# Designing a minibinder for ribonuclease VapC

Our target is ribonuclease VapC from Alphaproteobacteria.

Target sequence: MRFLVDTNVISEIRKRERADPNVIRWVSQTPAEDIGTSVLVLAEIRRGIELKRRNDPLQAKSLDRWFSQMRARLADRVIPIDETTAETLAILGIPNPLPLIDSLLAATAKVHGLTLVTRNITDIAATGVSLLDPFAAS

Starting binder: MSEEEQRKMMKELFDILKDLANIPDEKERKKKLREKIEEVKREGDSEANKFIVLILEAVLNNPDKPWFFDLIKIVSENEEDENQ

The structures here are all models, so take every effect on binding as a prediction, not a measurement.

## Helices 3 and 4

We begin with L54E, and predicted affinity for the target goes up. Leucine in the binder's helix 3 simply rests against target R25. Glutamate keeps that contact and adds a salt bridge, the likely source of the gain. This design becomes our reference, the one we build on.

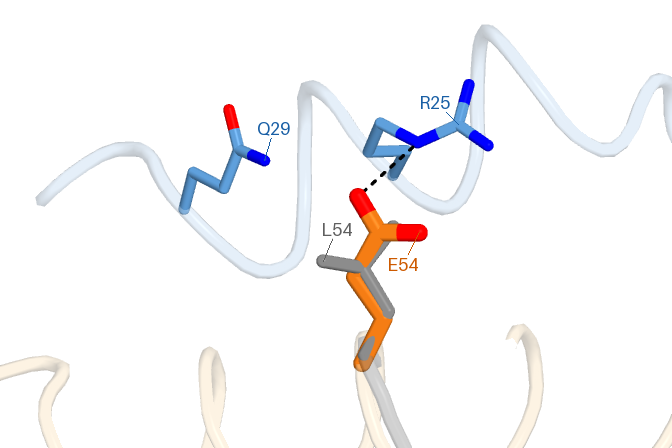
L54E beside target R25 and Q29, with the old side chain gray, the new one orange and target residues blue. Only one of the repeated predictions is pictured each time, with dashes for its possible hydrogen bonds; the discussion ignores those that don't recur across predictions.

The computed affinity with W67F trails that of the reference. In helix 4, tryptophan lies against target A32 and I35. Phenylalanine touches A32 and R73 but misses I35, so the larger ring may be needed to span this patch.

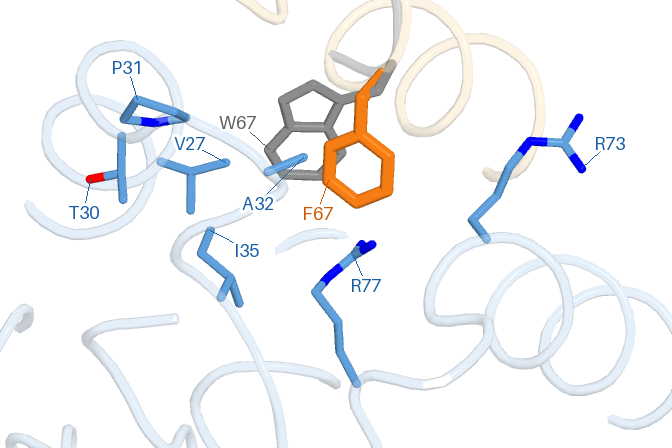
W67F with target A32, I35 and R73.

Next we build I55V, and it is predicted to be neither stronger nor weaker. Isoleucine leans on target R25, while valine only grazes I24, R25 and S28. That contact apparently matters little, and we keep isoleucine.

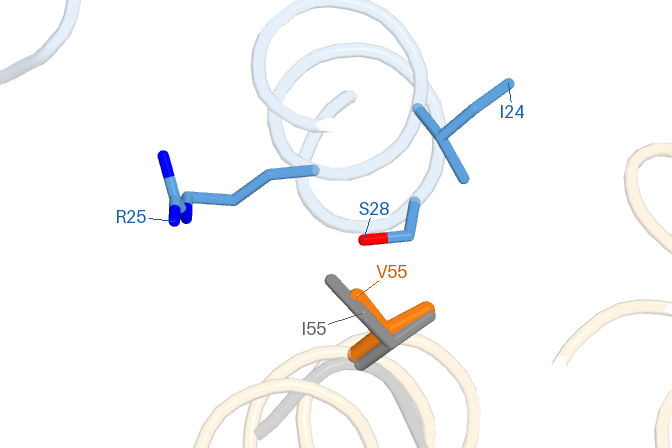
I55V near target I24, R25 and S28.

The D70N mutant should bind less avidly than the reference. Aspartate in helix 4 forms a salt bridge with target R73, whereas asparagine offers a neutral hydrogen bond. Their shapes are similar, which points to the charge as what counts.

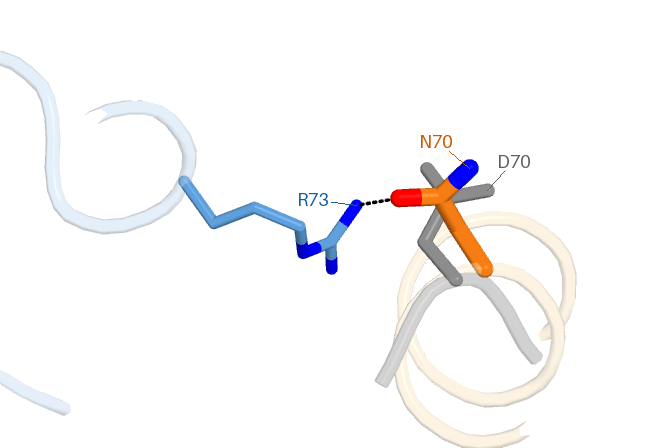
D70N facing target R73.

## Helix 1 and the far end of helix 4

Here is the prediction for M10V with E79I: binding is sharply down. In helix 1, methionine reaches target E17, P21 and I24, and valine falls short of P21. In helix 4, isoleucine gives up glutamate's salt bridge to target R16. This round cannot divide the cost between them.

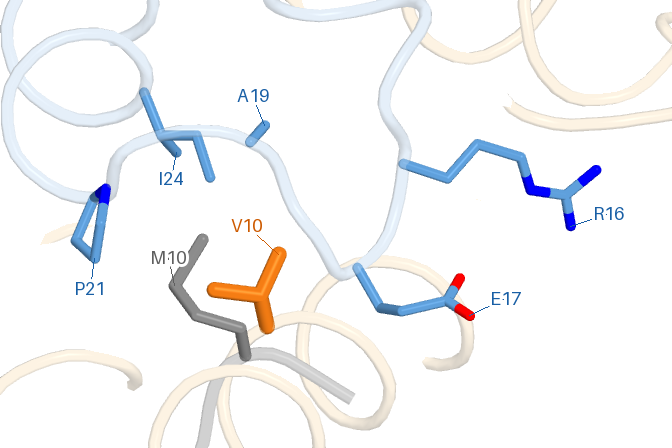
M10V with target E17, P21 and I24.

Under V75I, modelled affinity drops a long way. The binder's valine nestles among target I13, R14 and R16. Isoleucine keeps the backbone hydrogen bond to R16 but loses R14. Perhaps there is no room for an extra methyl group.

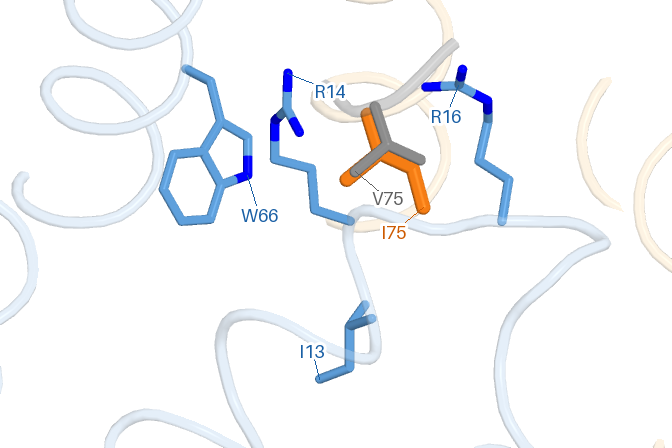
V75I among target I13, R14 and R16.

The affinity expected from F14D with F68Y falls below that of the reference. Aspartate at binder position 14 gains a salt bridge to target R16, but loses I24 and sits near the like-charged E17. Tyrosine at 68 shifts from target S28 toward I24, and binder N62 loses its hydrogen bonds to the target backbone. Either substitution could be responsible.

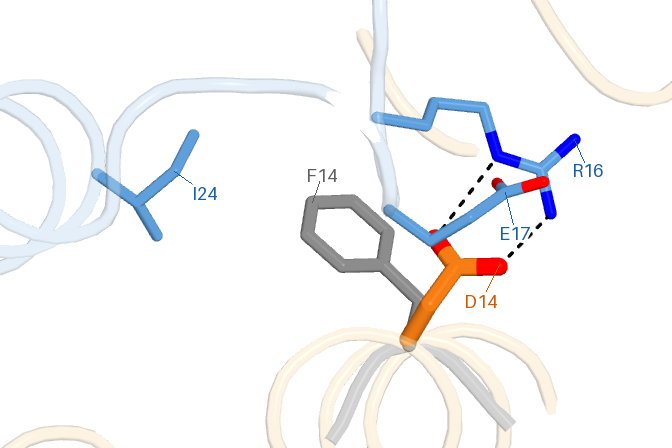
F14D beside target R16, E17 and I24.

Now we put L13E and E79R on the reference, and the model gives a much weaker binder. Binder position 13 hardly meets target I24 with either side chain. Arginine at 79 abandons target R16 for a salt bridge with D56 and contacts with L58, Q59 and S62. Meanwhile, binder D81 loses its salt bridge to target R65.

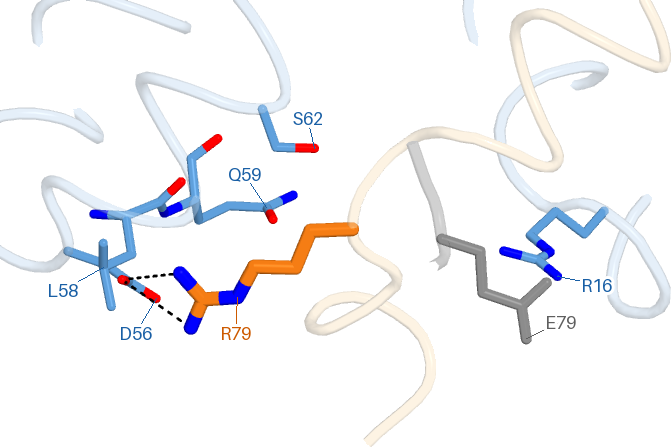
E79R with target R16, D56, L58, Q59 and S62.

The E77D mutant should bind about as well as the reference. The binder's glutamate only brushes target Q69, and aspartate has no lasting partner, so little seems to be at stake. We stay with glutamate.

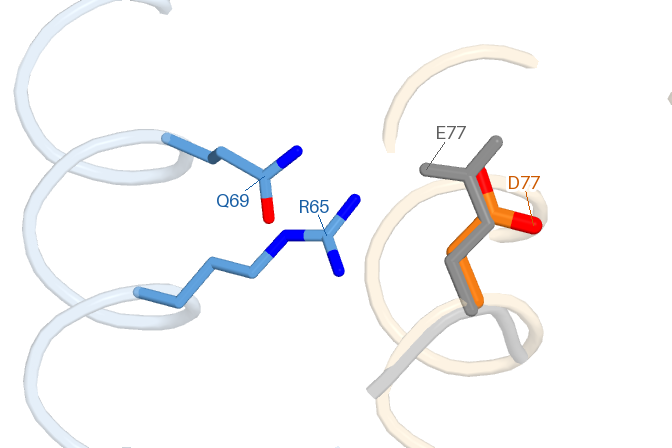
E77D near target R65 and Q69.

For N78T, the forecast is that binding is down. The binder's asparagine hydrogen-bonds to target R65 and Q69. Threonine still touches W66 and makes a backbone hydrogen bond to S62, but it appears too short to replace the amide's bonds.

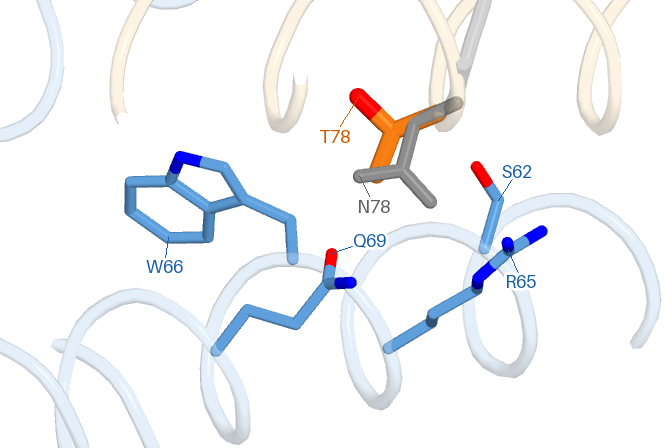
N78T among target S62, R65, W66 and Q69.

Under E79R alone, predicted affinity goes down. The binder again loses its salt bridges to target R16 and R65, and a positive charge may be unwelcome near those arginines. The drop is smaller than it was alongside L13E, suggesting that L13E carries a cost its contacts do not explain.

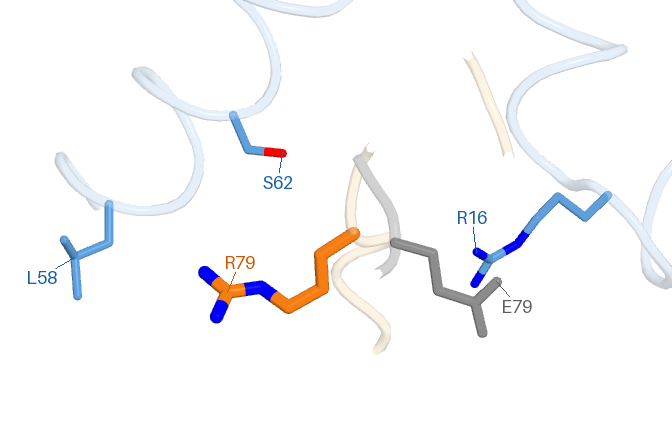
E79R with target R16, L58 and S62.

## Helix 3 and its neighbors

The computed affinity of F51Y with V75A exceeds that of the reference. Tyrosine in helix 3 keeps phenylalanine's contacts with target P21 and R25 and adds a hydrogen bond to the P21 backbone. Alanine at 75 still touches target I13 and R16, though it loses R14 and the backbone bond to R16.

A smaller residue may let helix 4 settle, since binder N78 gains a hydrogen bond to the backbone of target W66. Isoleucine also lost R14, which makes bulk the likelier explanation for its result. We cannot credit either substitution alone, and both enter the new reference.

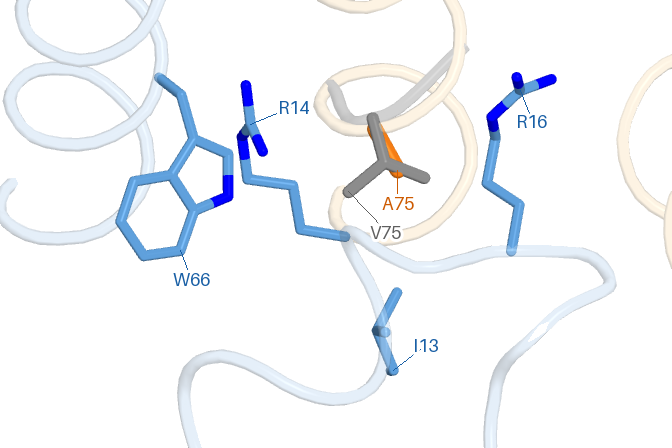
V75A among target I13, R14, R16 and W66.

We make A58L on that reference, and it is predicted to be no stronger or weaker. Leucine meets target S28 and Q29 just as alanine does. The extra bulk finds no new partner, and alanine stays.

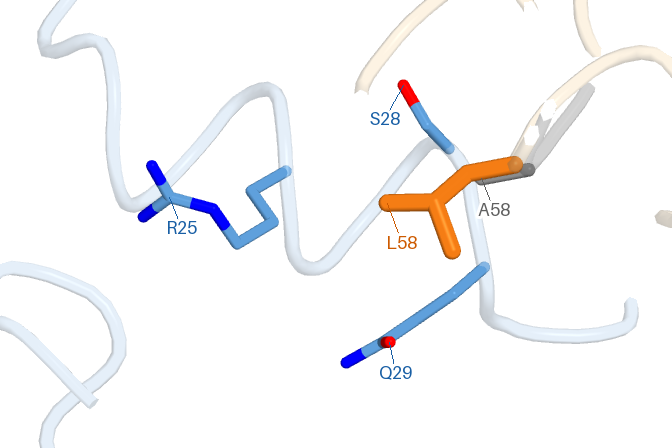
A58L beside target R25, S28 and Q29.

The mutant carrying E54L and V59A should bind less avidly. Leucine removes the salt bridge to target R25, and alanine largely withdraws from target S28. The first round makes the lost bridge a plausible cause, though V59A may contribute.

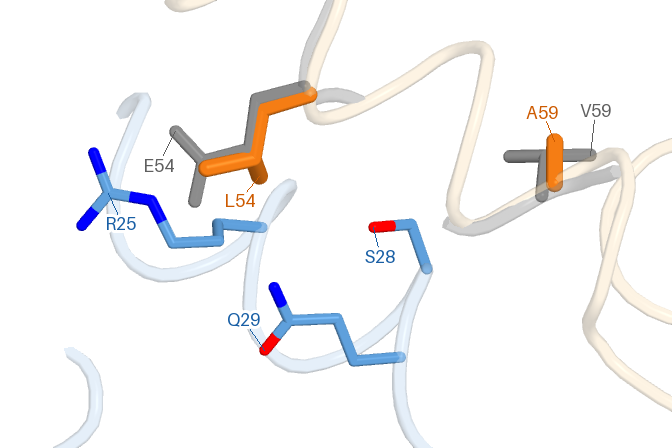
E54L and V59A with target R25, S28 and Q29.

## The loop and helix 4

Here is the modelled call for L71A: binding is down. The binder's leucine sits against target I13 and M70, which alanine scarcely reaches. Binder W67 picks up contacts with both, but apparently cannot make up for the missing hydrophobic side chain.

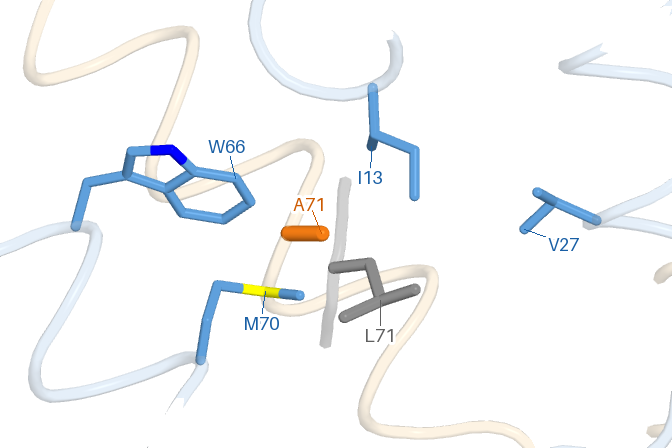
L71A with target I13, V27, W66 and M70.

Under D64W, expected affinity falls. In the loop before helix 4, aspartate touches target P31 and A32 and hydrogen-bonds to the A32 backbone. Tryptophan spreads over V27, S28 and T30 as well, bonding to the T30 backbone instead. But binder N62 loses its own bond to T30, and binder V59 and P63 lose contact, so the ring may displace its neighbors.

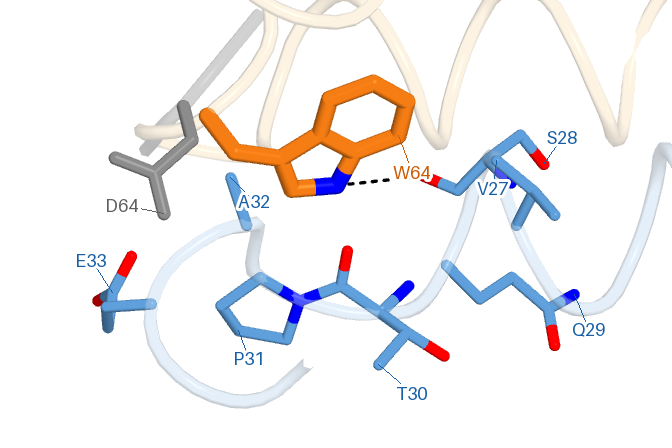
D64W along target V27 to E33.

The predicted affinity of A58I with F68W trails that of the reference. Isoleucine keeps alanine's partners, target S28 and Q29. Tryptophan adds a hydrogen bond to the backbone of target V27, but binder N62 loses its bonds to S28 and T30. Since leucine was tolerated at 58, we might suspect the larger ring, though this round does not isolate it.

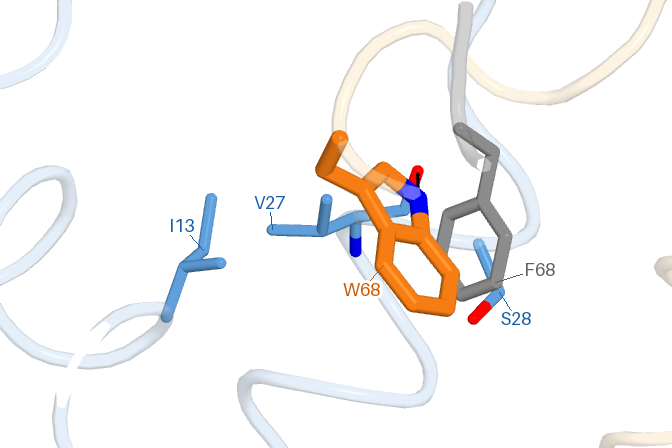
F68W beside target I13, V27 and S28.

We build E79A from the reference, and in the model it binds about equally well. Alanine still touches target R16, without the salt bridge. That bridge therefore looks dispensable, and arginine's earlier cost more likely came from its own charge or size. Glutamate stays.

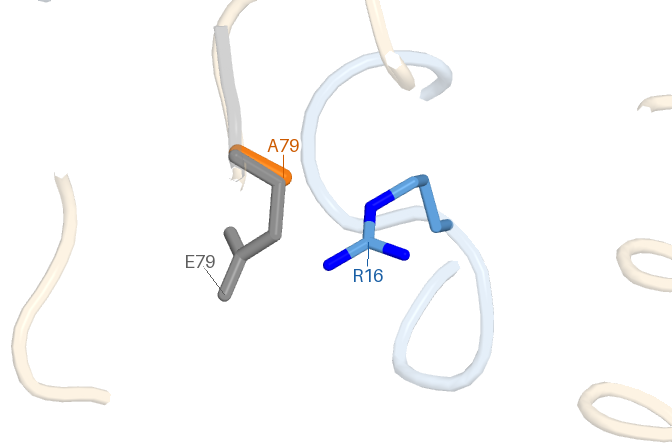
E79A facing target R16.

The F68A mutant should bind less avidly than the reference. Phenylalanine covers target V27 and S28, while alanine retains only V27. Binder V59 and N62 also let go of S28, so the ring may help seat this whole stretch.

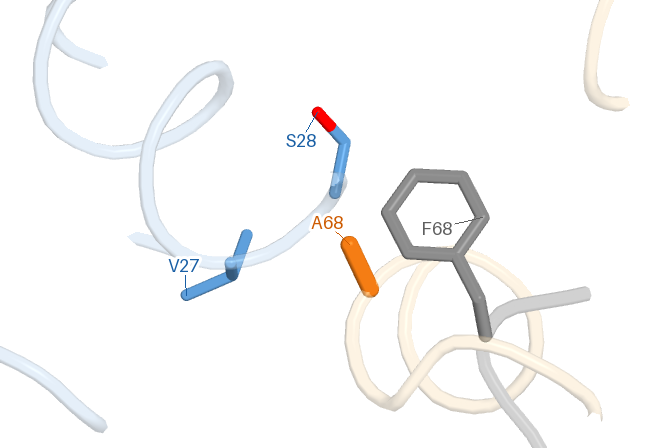
F68A beside target V27 and S28.

## What this target wants

The best design carries L54E, F51Y and V75A. It is predicted to bind far better than the starting binder, and its modelled interface is a confident one.

Final binder: MSEEEQRKMMKELFDILKDLANIPDEKERKKKLREKIEEVKREGDSEANKYIVEILEAVLNNPDKPWFFDLIKIASENEEDENQ

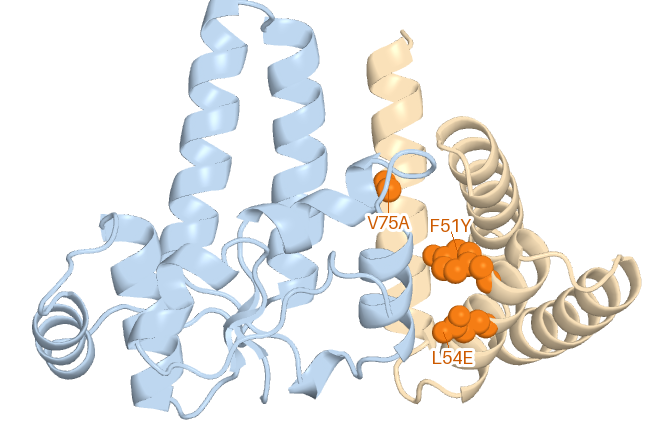
The final complex, with the target pale blue, the binder pale orange and side chains that differ from the start as orange spheres.

The predictions favor acidic side chains at binder positions 54 and 70, paired with target R25 and R73. They favor hydrophobic cover from binder W67 over target A32 and I35, F68 over V27 and S28, and L71 over I13 and M70. They also favor the hydrogen-bonding amide of binder N78, and a loop in which N62 and D64 hold the target backbone.

Tyrosine at 51 and alanine at 75 are favored as a pair. Binder M10 and F14 seem worth keeping near target I24, though neither was changed alone. Positions 55, 58 and 77 tolerate the modest changes tried, and 79 accepts alanine.

The models argue against extra bulk at 64 or 75, arginine at 79, and smaller side chains at 67, 68 or 71. Above all, they discourage buying a new contact at the expense of those that neighboring residues already make.